Sequence variants of a minibinder against a Flavobacteriaceae recombinase domain-containing protein

The target was a recombinase domain-containing protein from Flavobacteriaceae, possibly a single domain of it, with the sequence: MITETEQKQLKLLFNGHYTEDVLKILNDKNIRNRNGKPHSAPYIRMVFQGIRNNSDIEAAIWQLAEKKKQALAWKKLQKSKVFNNNTLR

The starting design was an 86-residue minibinder with the sequence: MSLREQIIALIQEVGEAFDGDSPAFVSDALARALLAASDADFNAFLDQEDRLFQKGLKLFAEGSPEHRIVYEGYARFRVLKREYQQ

Co-folded model of the target and the binder:
């Protein structure tokens, strides 16, 4: 279950909306509810808020977090290349 | 149908309305454990579910379909909880 502290950190990292991105990860993994339907966006929000437990949805949320951290690290690296070259001149 | 069974069925009905899957909120395994639980453990479950319903009411905007589902489910839940705990 995602803790309140983790929810706050994840909200900052996701900078708003995350349910569409989580749904994409679940669809890519072919993860559905027991009736073969995609999980609903409201249910994903309940899992994020710690209202309901779902290990597959929680794993997808953490996978999204890793993707966001990697994207930020890539941006910092690109900025470092640009500004270090400019600084040296 | 016992009060425990009615409460579990209600919560599963709310799960069906949310995710198209009645076990989404209370799995079949959890339902069996709750039916076999002590009164103290079942009361702890009820108190936790009460808090989770209240959190759900704050999560969704008033007037949304999701808020309506939680609101109506919680109204029914409170009646059964009161009957069980009195």
């Amino acid at each position: 279950m995602i803790t309140e502290t983790e929810q706050k950190q994840l909200k900052l990292l996701f900078n708003g909306h995350y349910t569409e991105d989580v749904l994409k990860i679940l669809n890519d993994k072919n993860i559905r509810n027991r009736n073969g339907k995609p999980h609903s966006a409201p249910y994903i929000r309940m899992v994020f808020q710690g209202i309901r437990n779902n290990s597959d949805i929680e794993a997808a949320i953490w996978q999204l977090a890793e993707k966001k951290k990697q994207a930020l690290a890539w941006k910092k690296l690109q900025k470092s290349k640009v500004f270090n070259n400019n600084t040296l001149r | 149908m016992s009060l425990r069974e009615q409460i579990i069925a209600l919560i599963q009905e709310v799960g069906e309305a949310f995710d198209g899957d009645s076990p989404a909120f209370v799995s079949d395994a959890l339902a069996r454990a709750l039916l076999a639980a002590s009164d103290a453990d079942f009361n702890a479950f009820l108190d936790q579910e009460d808090r989770l319903f209240q959190k759900g009411l704050k999560l969704f905007a008033e007037g949304s379909p999701e808020h309506r589902i939680v609101y109506e489910g919680y109204a029914r839940f409170r009646v059964l909880k009161r009957e069980y705990q009195q």

All structures, and the effect of every edit on binding, were inferred from computational predictions rather than measured.

The binder edit D28I, in helix 2, was expected to give a far weaker binder than the starting design, which served as the parent. D28 had formed a salt bridge with target R34, and the variant could not be placed reliably on the target. Isoleucine carries no charge to pair with arginine, which may explain the loss.

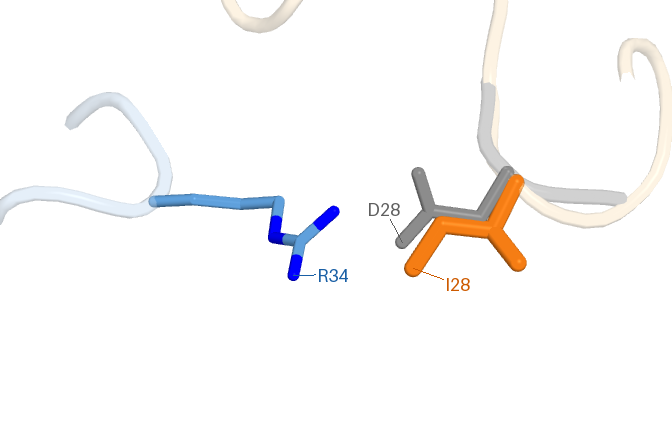
Binder edit D28I laid onto the parent's pose beside target R34, with the old side chain in gray, the new one in orange and the target in blue. Here and below, any dashes link polar atoms that lie close in one sampled model; the description keeps to bonds found in a majority of the models.

With L59Y, in helix 3, the design was also expected to be a much weaker binder. L59 had rested against target R45, M46 and Q49, with its backbone hydrogen-bonded to R45. No dependable pose emerged with tyrosine, whose larger, rigid ring may have fitted this surface less well than leucine.

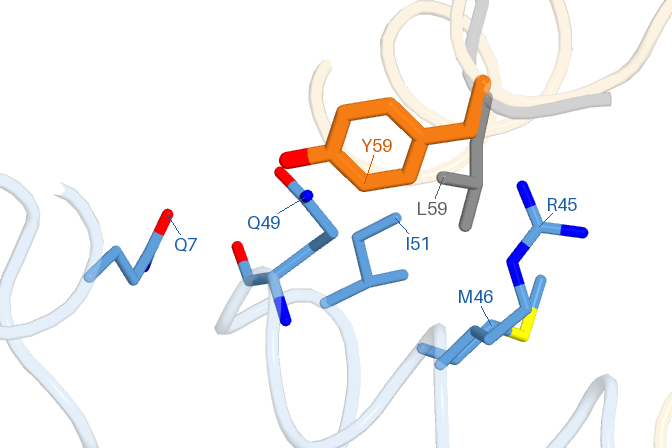
Binder edit L59Y laid onto the parent's pose, with target Q7, R45, M46, Q49 and I51.

F60M, in the loop after helix 3, was expected to make a weaker binder. F60 had covered target P42, R45 and M46. In the variant the binder moved: M60 lay against target W74, binder F18 met target A71 and K75, and binder D19 formed a salt bridge with that lysine. The flat phenyl ring may have held the original site in a way that flexible methionine could not.

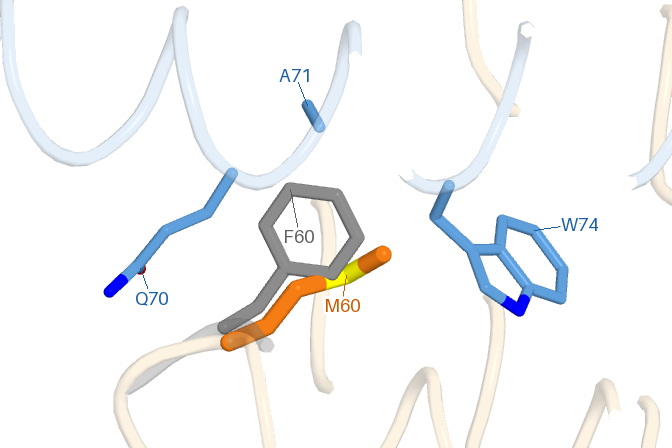
Binder edit F60M, with the parent laid onto the variant's pose near target Q70, A71 and W74.

The G20S variant, edited in the loop after helix 1, was expected to be a weaker binder. The backbone of G20 had hydrogen-bonded to target N35, whereas the placement of the variant was uncertain. Glycine allows backbone angles that are unfavorable for other residues, and the loop may have needed that freedom.

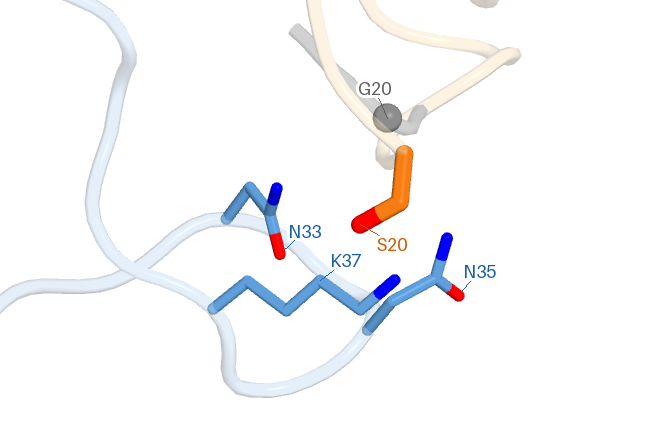
Binder edit G20S laid onto the parent's pose, with target N33, N35 and K37.

For F60Y, the prediction was a far weaker binder. The edit added only a hydroxyl to the ring that had lain against target P42, R45 and M46, yet no reliable complex resulted. Together with F60M, this suggested that the patch preferred a side chain that was both aromatic and nonpolar.

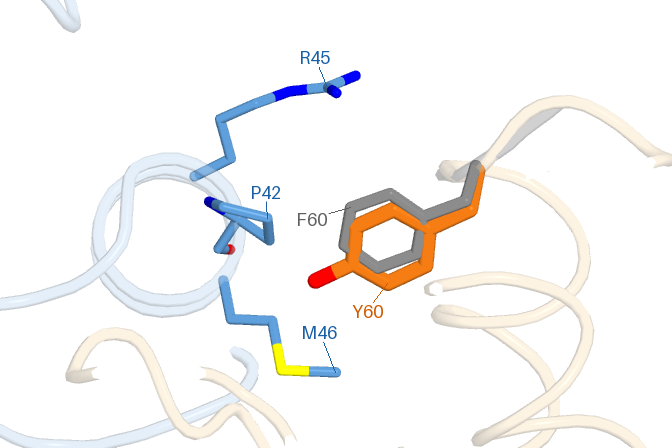
Binder edit F60Y laid onto the parent's pose, with target P42, R45 and M46.

D19S, at the end of helix 1, was expected to bind about as well as the parent and was not carried forward. D19 had hydrogen-bonded to target H39 and the S40 backbone, touched target H39 and Y43, and bonded through its own backbone to target N33. The variant sat elsewhere, with S19 against target K75, binder F18 against target A71, and binder L34 and A37 against target F83. The tie therefore did not show that serine could replace aspartate at the original site.

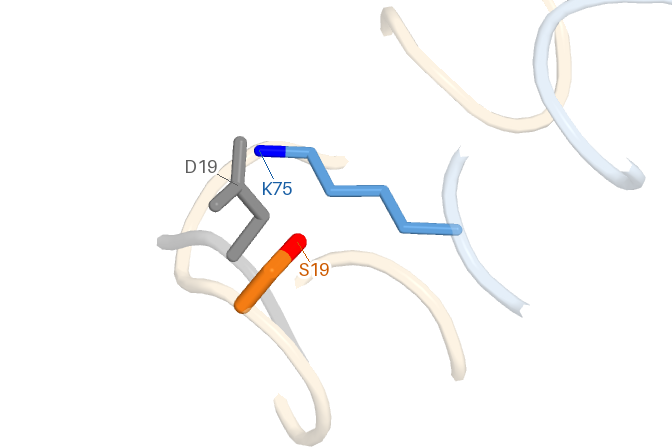
Binder edit D19S, with the parent laid onto the variant's pose beside target K75.

The loop edit D21S was expected to yield a weaker binder. D21 had lain against target N33 and R34 and hydrogen-bonded to the R34 backbone, while S21 made no consistent contact. The binder again moved, pairing its D19 with target K79 and setting its L34 and A37 against target F83. Serine may have been a poorer anchor for the loop than the charged aspartate.

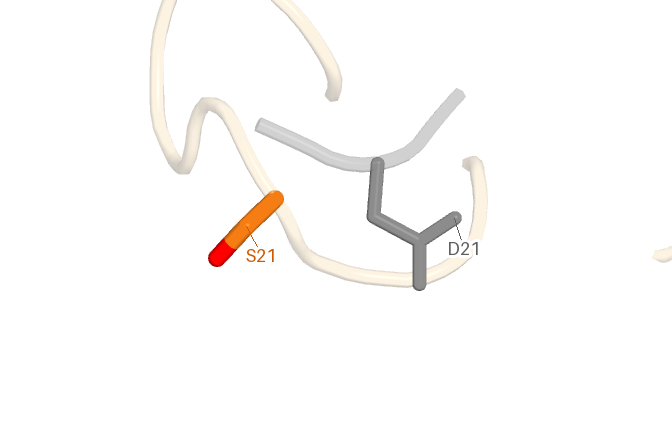
Binder edit D21S, with the parent laid onto the variant's pose and no target residue close enough to draw.

F77L, in helix 4, was expected to produce a much weaker binder. F77 had no consistent contact with the target, so the interface did not explain why the variant lacked a reliable pose. One possibility was that the ring supported the binder's own fold.

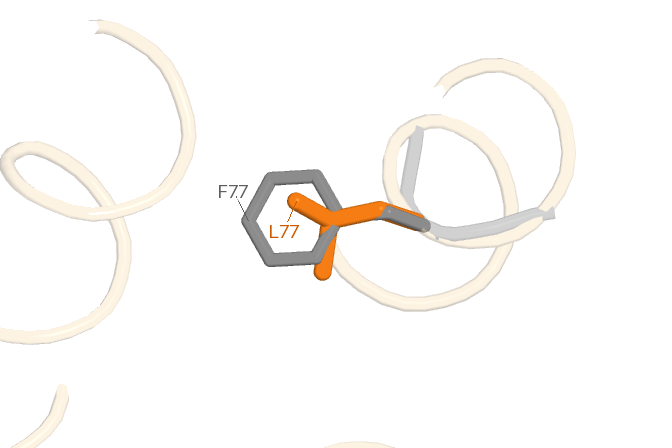
Binder edit F77L laid onto the parent's pose, with no target residue close enough to draw.

The D21N variant was expected to be a weaker binder, leaving the starting design as the parent. The contacts of D21 with target N33 and R34 gave way to an uncertain placement. Asparagine has nearly the shape of aspartate but, like serine, is neutral, so a negative charge near target R34 may have mattered.

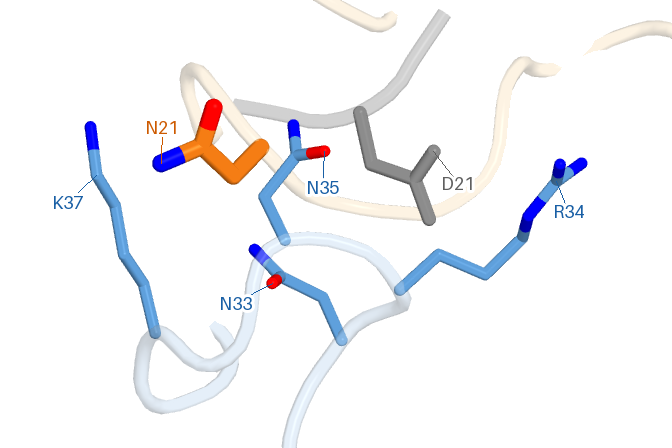
Binder edit D21N laid onto the parent's pose, with target N33, R34, N35 and K37.

With L52N, in helix 3, the design was expected to be a stronger binder, and it became the parent. L52 had simply rested against target I51. N52 kept that contact and added a hydrogen bond to the I51 backbone. The gain plausibly came from the amide, which is close to leucine in size but can engage a polar main-chain group.

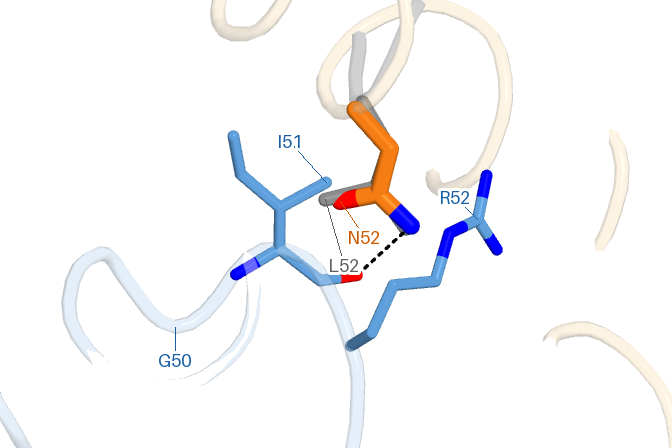
Binder edit L52N, with target G50, I51 and R52.

I11E, in helix 1, was expected to give a far weaker binder than the new parent. I11 had only grazed target R52, and the variant had no trustworthy pose, although glutamate can in principle pair with arginine. So slight a contact did not explain the loss; the charge may instead have disturbed packing within the binder.

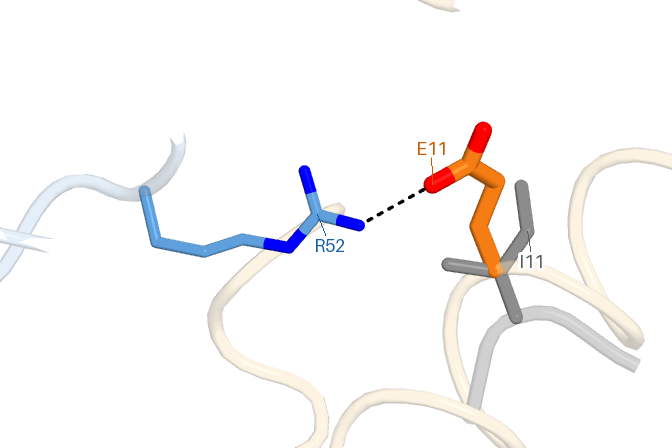
Binder edit I11E, with target R52.

When D21N was made in the L52N parent, the result was again expected to be a weaker binder. This time aspartate and asparagine both lay against target R34, so the contacts did not distinguish them. Lost electrostatic attraction to the arginine remained a plausible cause.

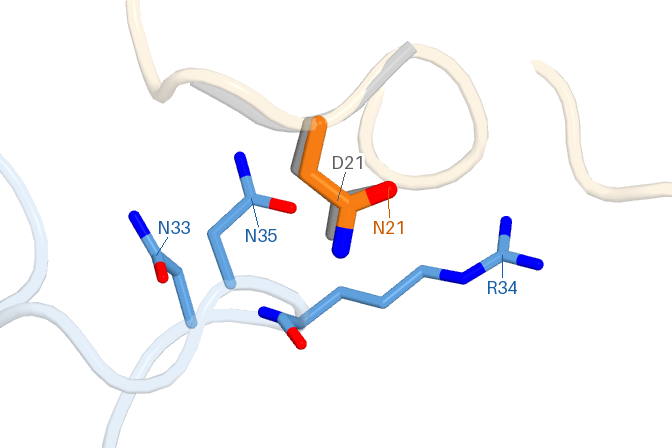
Binder edit D21N, with target N33, R34 and N35.

The helix 1 edit F18L was expected to make a much weaker binder. F18 had pressed against target P42 and M46, with its backbone hydrogen-bonded to target S40. Leucine preserved the nonpolar character, yet the variant could not be positioned with confidence, suggesting that hydrophobicity alone was insufficient here.

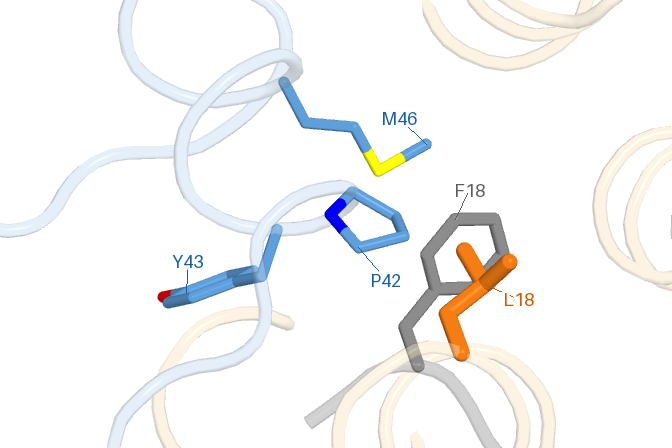
Binder edit F18L laid onto the parent's pose, with target P42, Y43 and M46.

At the same position, F18I was expected to give a stronger binder, and it was carried forward with L52N. I18 kept the backbone hydrogen bond to target S40 and the contact with target P42, but leaned on target Y43 in place of M46. Because leucine and isoleucine are isomers, their opposite outcomes pointed to shape rather than size. Branching nearer the backbone may have fitted the P42 and Y43 surface better.

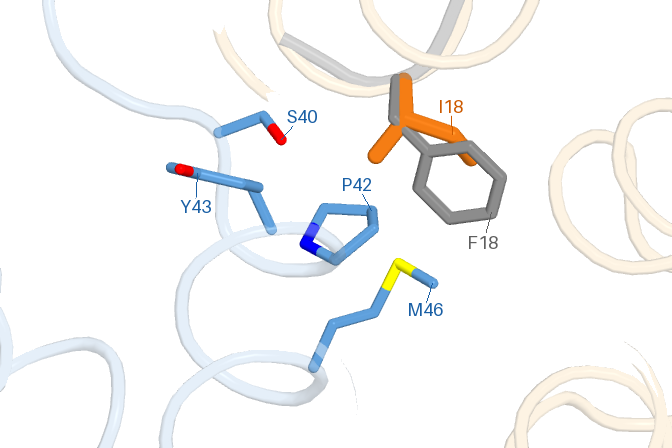
Binder edit F18I, with target S40, P42, Y43 and M46.

The P23T variant, edited in the loop after helix 1, was expected to be a stronger binder still and became the parent, retaining F18I and L52N. Proline and threonine both lay against target R34, so the contacts left the gain unexplained. Removing the proline ring may have let the loop settle more comfortably.

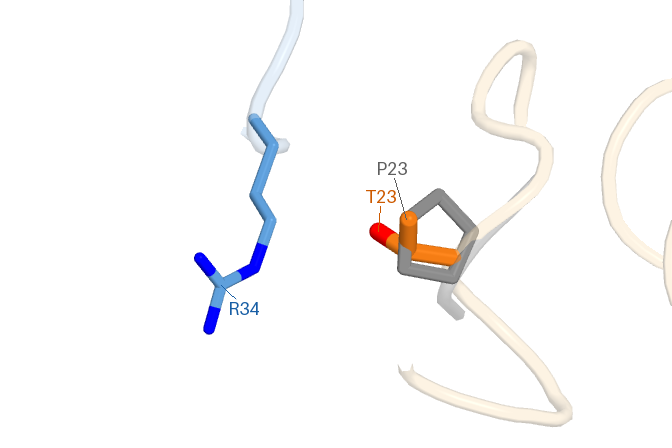
Binder edit P23T, with target R34.

For D19L, a far weaker binder than this parent was expected. D19 still made its hydrogen bonds to target N33, H39 and S40 and touched target Y43, whereas no credible pose was found with leucine. Although similarly branched, leucine has no polar side-chain atoms and probably left H39 and the S40 backbone without a partner.

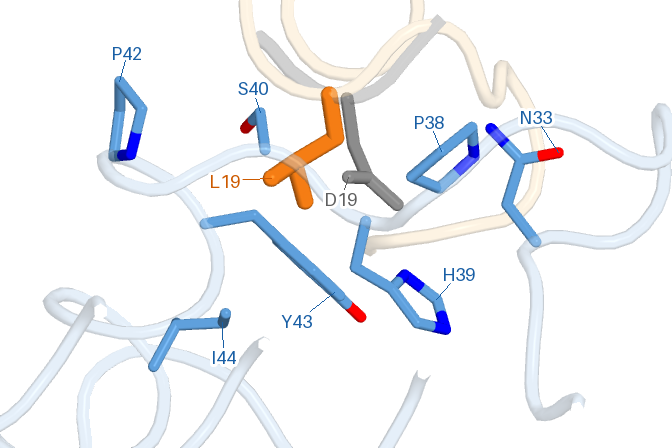
Binder edit D19L laid onto the parent's pose, with target N33, P38, H39, S40, P42, Y43 and I44.

D19G was expected to yield a weaker binder. In place of the aspartate's hydrogen bonds, G19 only brushed target N33, S40 and Y43. Binder I18 also lost contact with target Y43, binder D21 with target N33, and binder F60 with target R45. The aspartate thus appeared to help seat other parts of the interface.

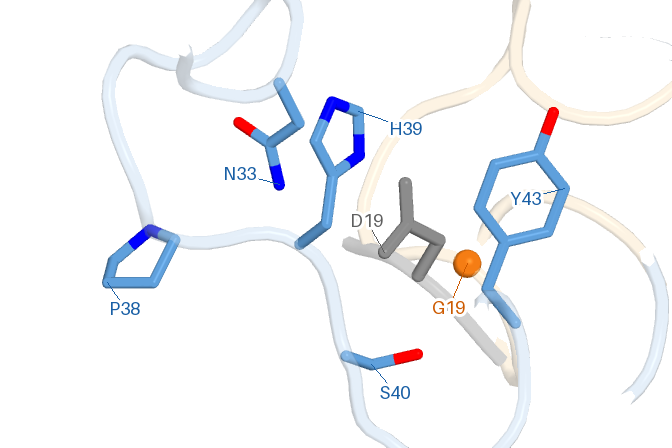
Binder edit D19G, with target N33, P38, H39, S40 and Y43.

With L59D, the design was expected to be a weaker binder. D59 still touched target Q49 but lost the packing against target R45 and M46 and the backbone hydrogen bond to R45, while binder I18 gained contact with M46. No salt bridge to R45 appeared. Taken with L59Y, this suggested a need for a medium-sized nonpolar side chain, despite the neighboring positive charge.

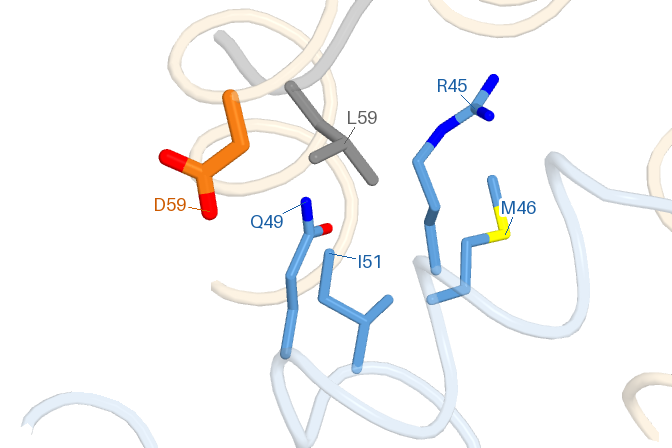
Binder edit L59D, with target R45, M46, Q49 and I51.

The D19T variant was expected to be a weaker binder than the parent. T19 kept the backbone hydrogen bond to target N33 and the contact with target Y43, but not the bonds to target H39 and S40. Binder I18 also came away from target P42 and Y43 and met M46, and binder D21 lost its bond to the target R34 backbone. A hydroxyl apparently could not stand in for the carboxylate at this site.

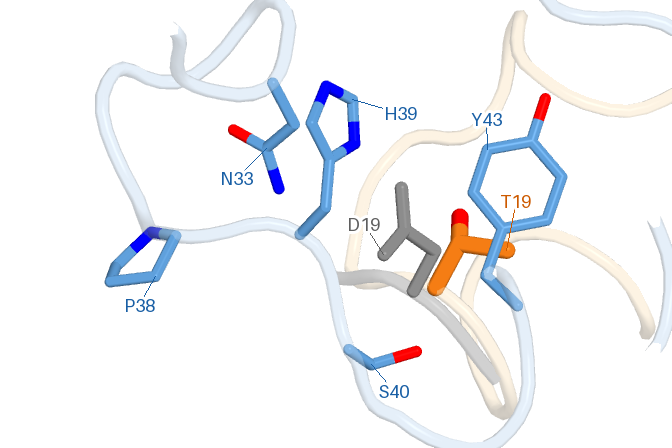
Binder edit D19T, with target N33, P38, H39, S40 and Y43.

The highest-ranked design combined F18I, P23T and L52N and was expected to be a far stronger binder than the starting design, with a confidently modelled interface. Its sequence was: MSLREQIIALIQEVGEAIDGDSTAFVSDALARALLAASDADFNAFLDQEDRNFQKGLKLFAEGSPEHRIVYEGYARFRVLKREYQQ

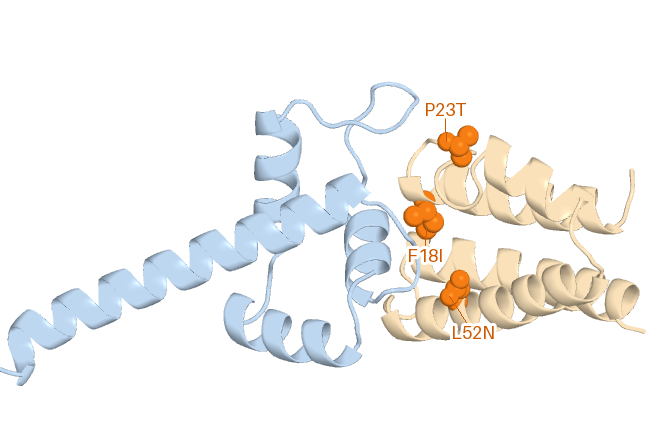
The whole final complex, with the target in pale blue, the binder in pale orange and the side chains that differ from the start as orange spheres.

Overall, the predictions favored a binder that met the target loop from N33 to S40 with hydrogen bonds and covered the adjoining helix with nonpolar side chains. On the polar side, they favored aspartate at binder position 19 for target H39 and S40, glycine at 20 for target N35, and aspartate at 21 and threonine at 23 beside target R34. Aspartate was also preferred to isoleucine at binder position 28, although its salt bridge was not seen in the final complex.

Against target P42, Y43, R45, M46 and Q49, the preferred binder residues were a beta-branched isoleucine at 18, leucine at 59 and phenylalanine at 60. At target I51, binder N52 offered both packing and a hydrogen bond to the backbone. Binder A24, F25, K55 and E66 also lined the interface, and binder E49 formed a salt bridge with target R52, but none of these was varied.

The predictions argued against removing the charge at binder positions 21 or 28, placing leucine, glycine or threonine at 19, or making 59 bulky or acidic. Serine at 19 matched its parent only in a different pose. The seemingly conservative edits F18L and F60Y were strongly disfavored, as were I11E and F77L, at positions with little or no contact with the target.